A tyrosine, following a methionine and a proline on a loop, marks the binding site on this target, a Peptidase A2 domain-containing protein from Sphingomonas.

Target sequence: MTFAQPHVLRINRDPWGGHFVAAMMVNGVRIRAIVDTGAAYTILSADDARATGADRAVQREETAIGIGGYTRLGVARVASVEIGGQSLGRMAMRIGQRGMPYTLLGQPEIARLGRVTIEDGVMTITPRALTTQLAMR

Starting minibinder, 85 residues: MRPPLTPEEFVRITMQFPIHEAPDGRLIPERERMLAKVAELSRPQLRVLERKLRRQIRELRRSGRDPDVLRTFEAMLAEVRRRLA

Folding the sequences together gives this model.
């Protein structure tokens, strides 16, 4: 089995909402996510959870604190996640309540992807392995 | 084409945080993370957050529960008001 090679991920700011949006593969299904370095969680929208089958893989629930009060988030075991040529493998993903319009990619997963810089409306995520390799040259 | 997020949707999606339980049962929010997130909001998003925080603070004061959550929301509201001033 050939592993995807990590590469620098460049994301332009979405011209409509001003947010960064990236593609990711979840259980082999391509979805789009808002990339938010300040978000504590990666959370699948209910629609994306359905499309990826994650809604059928819920193992437990967690309580989180939201601005609307306490909420219960399903925690699903997702078999495969890939972003920017990097496999994050099997991981737990939270599933948002109905009415959440987009999947959110949060700080824990972004940190696993690499170092984030934002310049001139472009977010760049440089994998840790590539950063080390470039520094040794 | 994706429709834009409204300020309400953005706040709802992104303002969700872990909550921790101390040995004595008190719920402990990640105060620094929550305050730092306020700094990232636009003015329309701050107005949404202000409204929601006022409601939550009122409810927490009425119940007398979760004092660390209440204090964190109060700190967030003060920061929101400072940025909107």

All structures and outcomes here come from computation, not from experiment. Each mutant changes the binder and is compared with the parent, the best design so far, which stays unless a replacement is noted.

## Mutant 1

Problem: What does R to T at position 12 do?

Solution: Computed binding goes down. In the first helix, binder R12 hydrogen-bonds to the backbone of target G99. Threonine makes no steady contact, probably because it is too short.

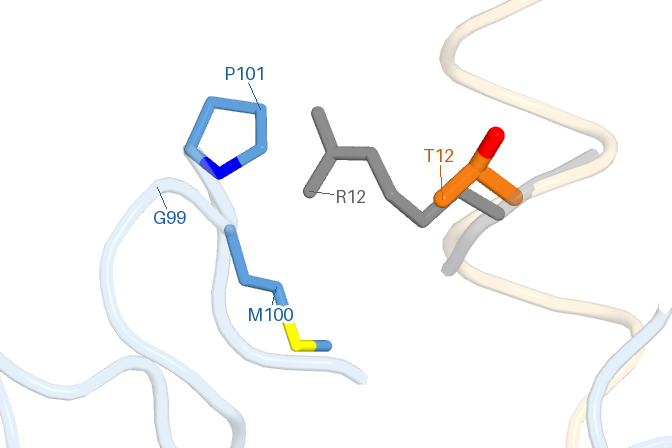
R to T at position 12 near target G99, M100 and P101, with the old side chain gray, the new orange and the target blue. In every panel, a dashed line is a polar contact in that particular model; only those that persist from model to model count as bonds in the text.

## Mutant 2

Problem: What follows from L to D at position 5 with I to L at 13?

Solution: A large predicted loss, with no reliable docking. In the parent, binder L5 lies against target H19, I34 and Y102, and binder I13 against target M100, P101 and L104. Burying a charge on this largely nonpolar surface may be costly, but the changes cannot be separated.

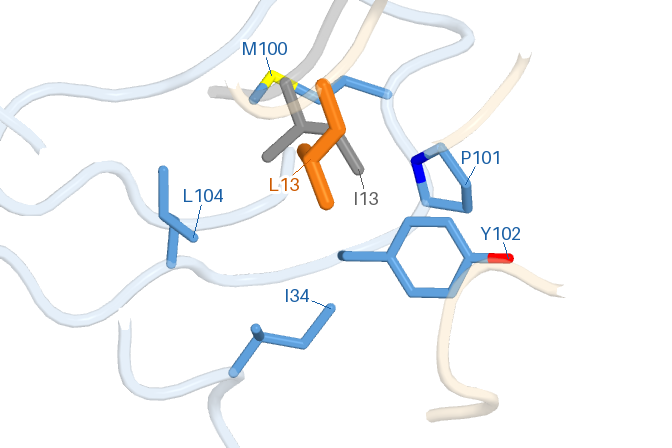
I to L at position 13 near target M100, P101 and L104.

## Mutant 3

Problem: How does R to P at position 2 fare?

Solution: It is predicted to be helpful, and becomes the parent. In the N-terminal loop, binder R2 touches target V21 and Y102 but sits near the like charge of target R32. Proline keeps only the Y102 contact, and plausibly helps by removing repulsion and stiffening the loop.

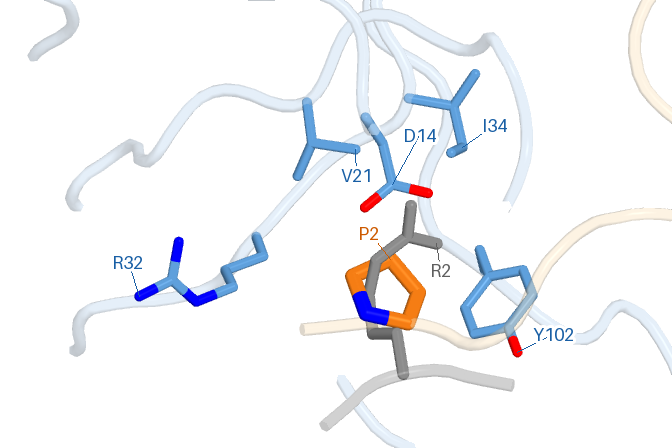
R to P at position 2 near target V21, R32 and Y102.

## Mutant 4

Problem: What about E to H at position 40?

Solution: Computed binding goes down sharply. Binder E40, in the second helix, lies near the like charge of target D36, while histidine has no steady partner. Removing repulsion would ordinarily help, so the contacts leave this unexplained.

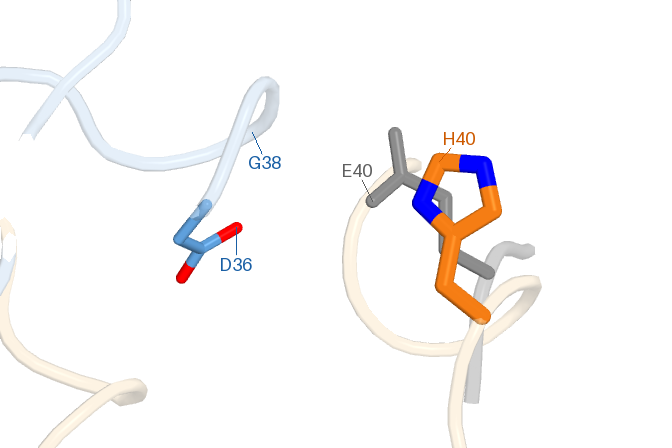
E to H at position 40 near target D36 and G38.

## Mutant 5

Problem: What comes of P to F at position 3, S to N at 42 and E to R at 59?

Solution: A predicted gain, and all three are carried forward. Binder P3 contacts only target Y102, whereas phenylalanine spreads across target V21, R32, I34 and Y102, its backbone bonding to H19. Position 42 stays off the interface, and binder R59 only grazes target G68. The ring is the likeliest contributor, though it is not tested alone.

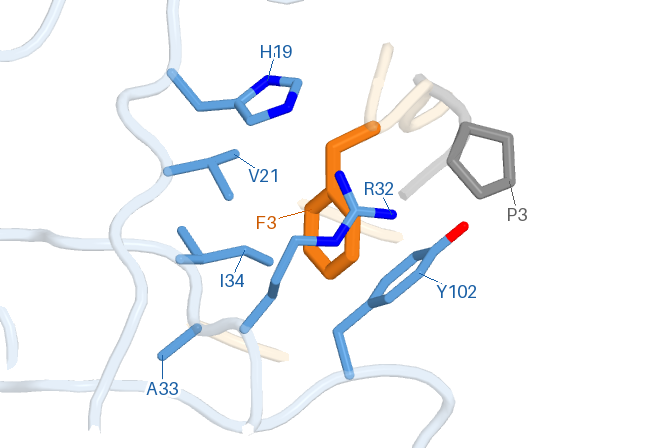
P to F at position 3 near target V21, R32, I34 and Y102.

## Mutant 6

Problem: How do L to M at position 27 and K to L at 52 fare?

Solution: The pair is computed to be favorable and enters the parent. Strand position 27 still rests on target Y70, and helix position 52 on target I67. With the partners unchanged, flexible methionine may fit the ring better, or leucine may suit nonpolar I67 better than lysine does.

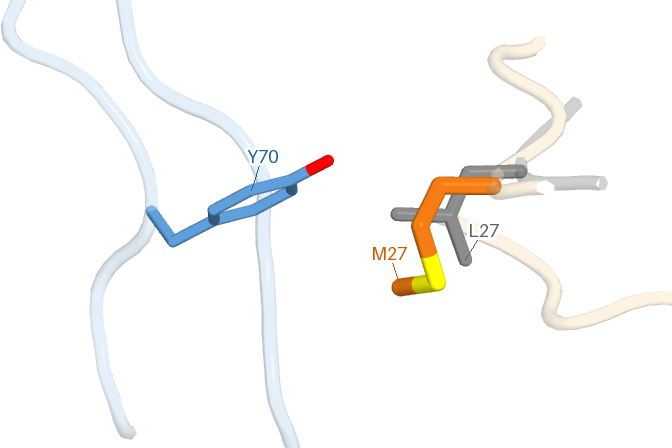
L to M at position 27 near target Y70.

## Mutant 7

Problem: What do M to D at position 1 and L to E at 49 do?

Solution: They are predicted to be very harmful. Position 1 loses its backbone hydrogen bond to target R32. Binder L49, in the third helix, sits against target I67, which glutamate scarcely reaches. A carboxylate is probably a poor neighbor there, though either change could be responsible.

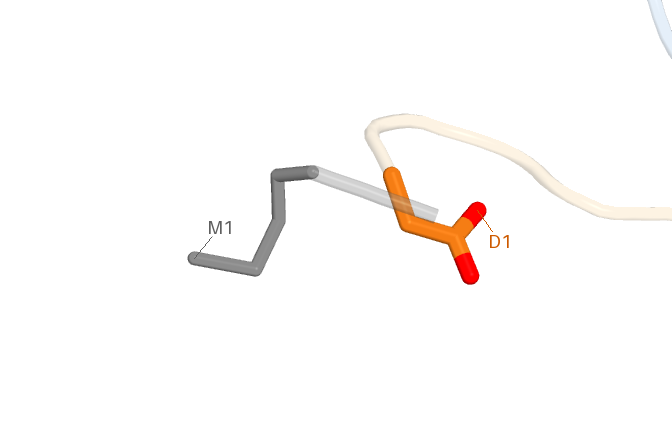
M to D at position 1, with the old binder overlaid on the new pose and no target residue near enough to draw.

## Mutant 8

Problem: What follows from I to F at position 13, Q to E at 16 and R to S at 33?

Solution: Computed binding goes far down. Binder F13 keeps target M100 and P101 and adds G99, but loses I34 and L104. Position 16 leaves target I43 for A64, L73 and a hydrogen bond to T71, while position 33 loses target A40. The new contacts apparently cannot replace the old.

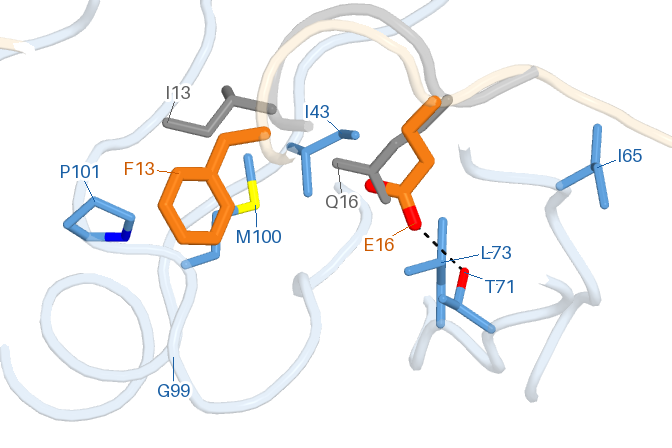
Q to E at position 16 and I to F at 13 near target I43, T71, L73, M100 and P101.

## Mutant 9

Problem: What does F to Y at position 3 do?

Solution: It is predicted to be harmless, about level with the parent, which stays. Tyrosine only brushes target D14, R32 and Y102, where phenylalanine fits closely. The contacts do not explain this tolerance.

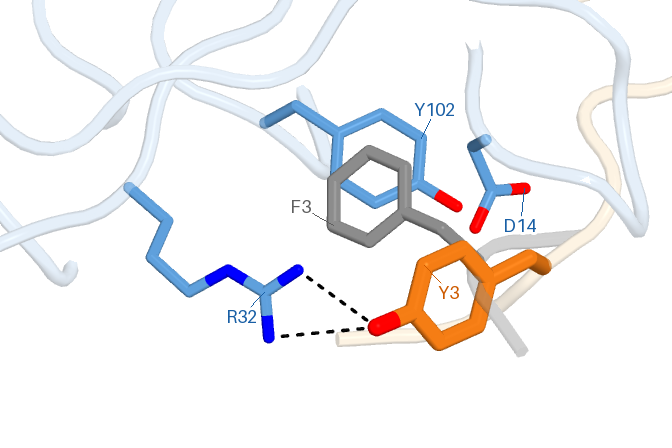
F to Y at position 3 near target D14, R32 and Y102, with the old binder overlaid on the new pose.

## Mutant 10

Problem: How do T to R at position 14, M to W at 27 and V to I at 69 fare?

Solution: The result is a large predicted loss. Binder T14 touches target D36, and arginine adds a salt bridge there. Tryptophan, however, leaves target Y70 for T63, while position 69 stays marginal. Bulk at 27 may outweigh the new charge pair.

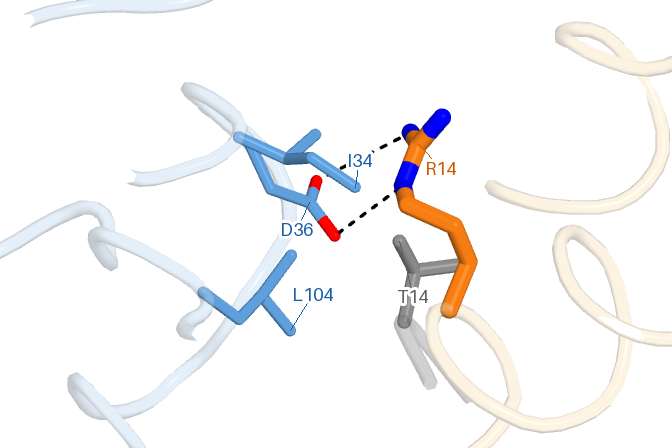
T to R at position 14 near target I34, D36 and L104.

## Mutant 11

Problem: What about I to L at position 13 with K to V at 37?

Solution: This is computed to be strongly unfavorable. Binder I13 touches target I34, M100, P101 and L104, but leucine keeps only M100, suggesting that branching matters. Valine also forfeits the salt bridge from binder K37 to target D36, so either loss could dominate.

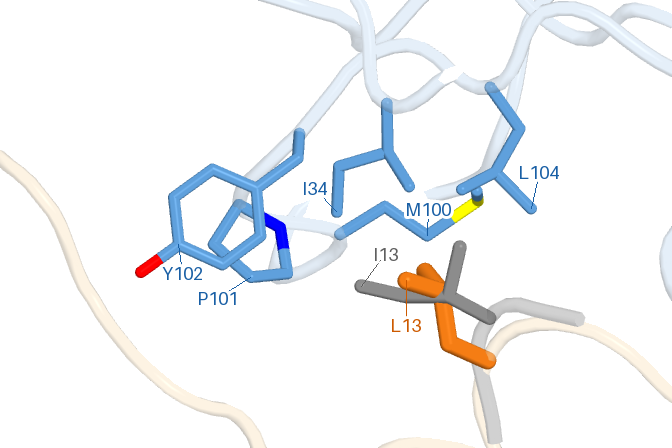
I to L at position 13 near target I34, M100, P101 and L104.

## Mutant 12

Problem: What comes of P to M at position 2 and P to G at 18?

Solution: Computed binding goes down steeply. The binder's prolines rest on target W16 and Y41, respectively. Both contacts vanish and the binder shifts, perhaps because two loops lose their rigidity.

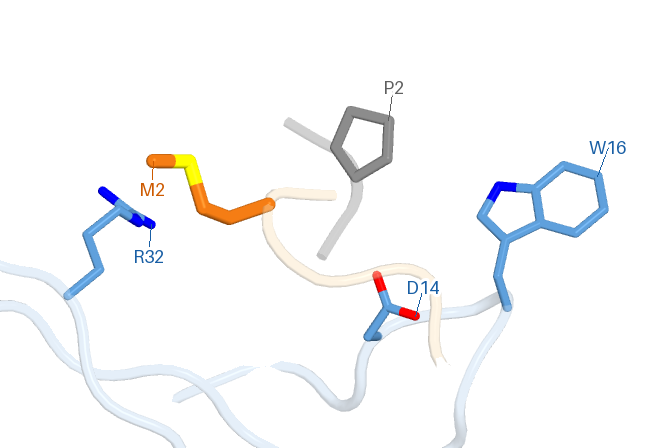
P to M at position 2 near target D14, W16 and R32.

## Mutant 13

Problem: What do F to L at position 3, F to I at 17 and R to G at 33 do?

Solution: They are predicted to be very harmful, leaving no trustworthy complex. The mutant removes the ring covering target V21 and I34, alters the residue whose backbone pairs with target I65, and deletes the side chain touching target A40. No single cause can be assigned.

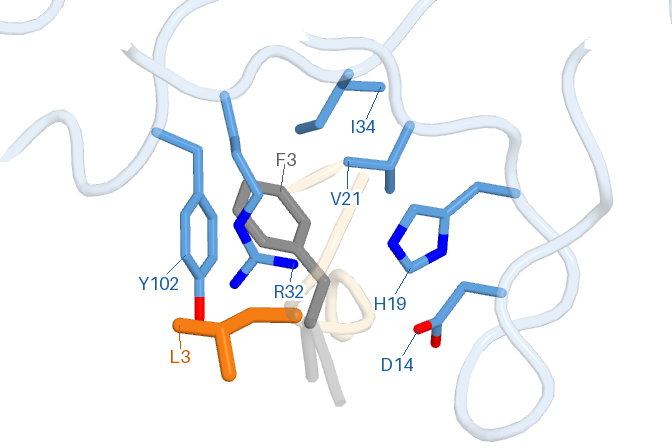
F to L at position 3 near target V21, R32, I34 and Y102, with the mutant overlaid on the parent's pose.

## Mutant 14

Problem: How do M to I at position 1 and F to E at 17 fare?

Solution: A large loss is predicted. Isoleucine gives up the backbone bond to target R32. Glutamate keeps the backbone pairing with target I65 and adds a hydrogen bond to the backbone of A40, which may not repay the cost of shielding a charge from water.

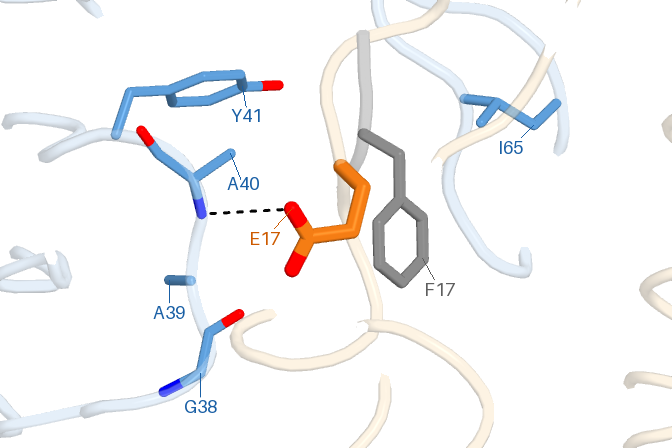
F to E at position 17 near target A40, Y41 and I65.

## Mutant 15

Problem: What does P to S at position 4 do?

Solution: Computed binding goes down markedly. The backbone of binder P4 hydrogen-bonds to target Y102. Serine loses that bond, and binder F3 loses its bond to target D14, suggesting that proline holds the loop in shape.

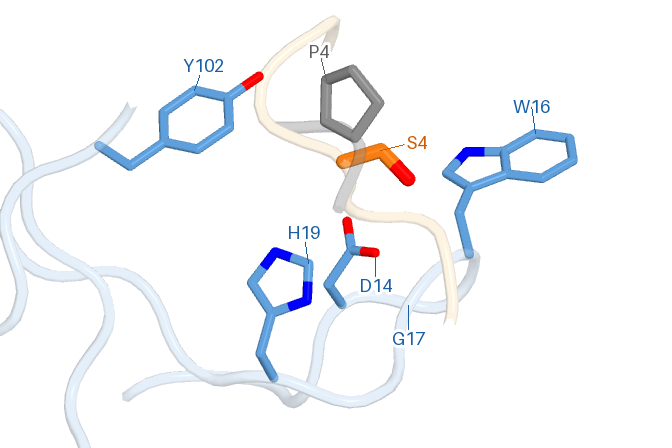
P to S at position 4 near target D14, H19 and Y102.

## Mutant 16

Problem: What follows from L to F at position 5 with V to A at 11?

Solution: The pair is computed to be highly unfavorable. Phenylalanine keeps leucine's partners, target H19, I34 and Y102, while alanine loses a faint touch on target I67. Contacts with target D14, D36 and G38 lapse elsewhere, so the larger ring may displace its neighbors.

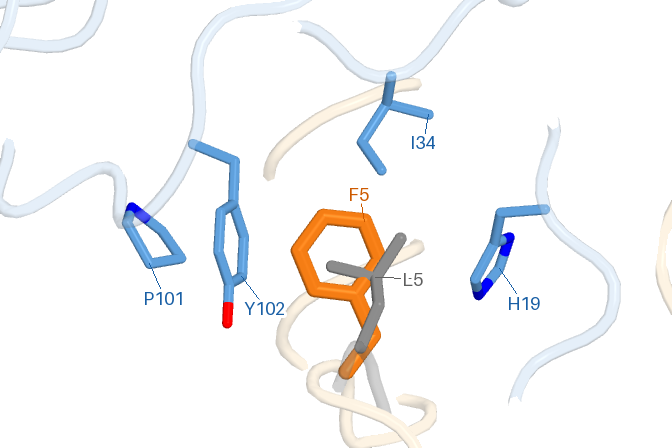
L to F at position 5 near target H19, I34 and Y102.

## Mutant 17

Problem: What about I to A at position 13 with R to E at 33?

Solution: This brings a large predicted loss. Alanine only skims target M100 and L104, probably leaving isoleucine's space unfilled. Glutamate hardly reaches target A40, where arginine rests, and may share the blame.

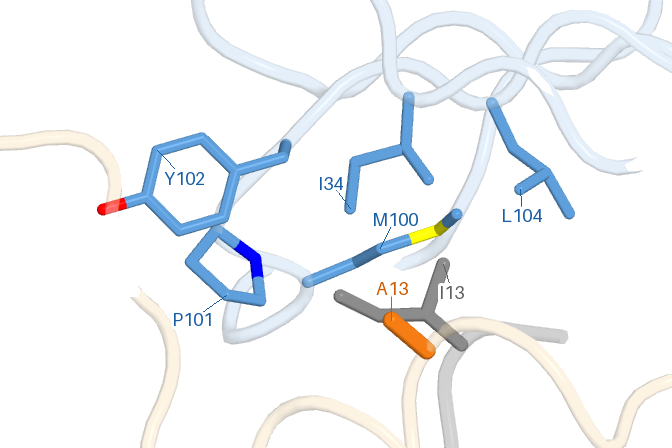
I to A at position 13 near target I34, M100, P101 and L104.

## Mutant 18

Problem: What comes of L to W at position 5, I to K at 13 and L to Y at 53?

Solution: Computed binding goes far down. Tryptophan loses target H19, and lysine loses target I34 and L104, although tyrosine improves contact with target I67. Bulk and charge on the nonpolar patch plausibly outweigh that addition.

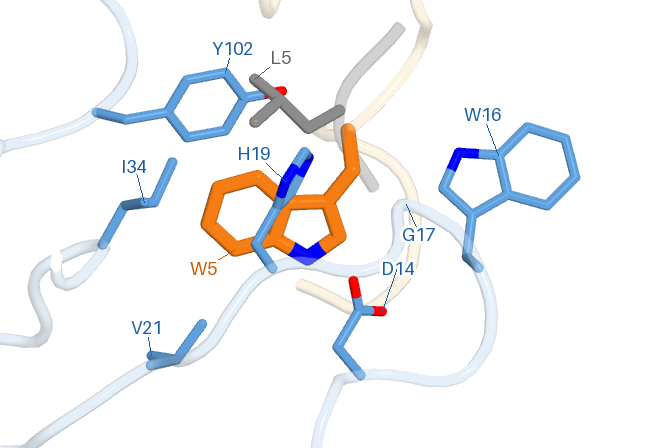
L to W at position 5 near target H19, I34 and Y102.

## What the target wants

The best design is mutant 6, which also carries the changes of mutants 3 and 5. Its modelled interface is confident, with a large predicted gain over the start.

Final sequence: MPFPLTPEEFVRITMQFPIHEAPDGRMIPERERMLAKVAELNRPQLRVLERLLRRQIRRLRRSGRDPDVLRTFEAMLAEVRRRLA

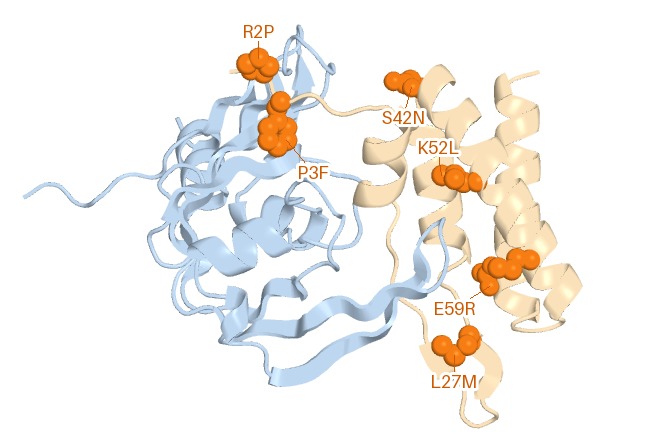
The final complex, with the target pale blue, the binder pale orange and side chains that differ from the start as orange spheres.

The predictions favor a nonpolar cover over target V21, I34, M100, P101, Y102 and L104: an aromatic ring at binder position 3, leucine at 5 and isoleucine at 13, with prolines at 2 and 4. Along target I65 to Y70, they favor binder F17 pairing backbones with I65, leucines at 49 and 52 against I67, and methionine at 27 on Y70. Binder P18 on target Y41, R33 on target A40 and K37 bridging to target D36 complete the interface.

Single changes argue for keeping binder P4, R12 and E40, and against restoring arginine at 2. Evidence from combined changes is less certain, but disfavors new charges at 5, 13, 17 or 49, larger rings at 5 or 27, and replacing isoleucine at 13.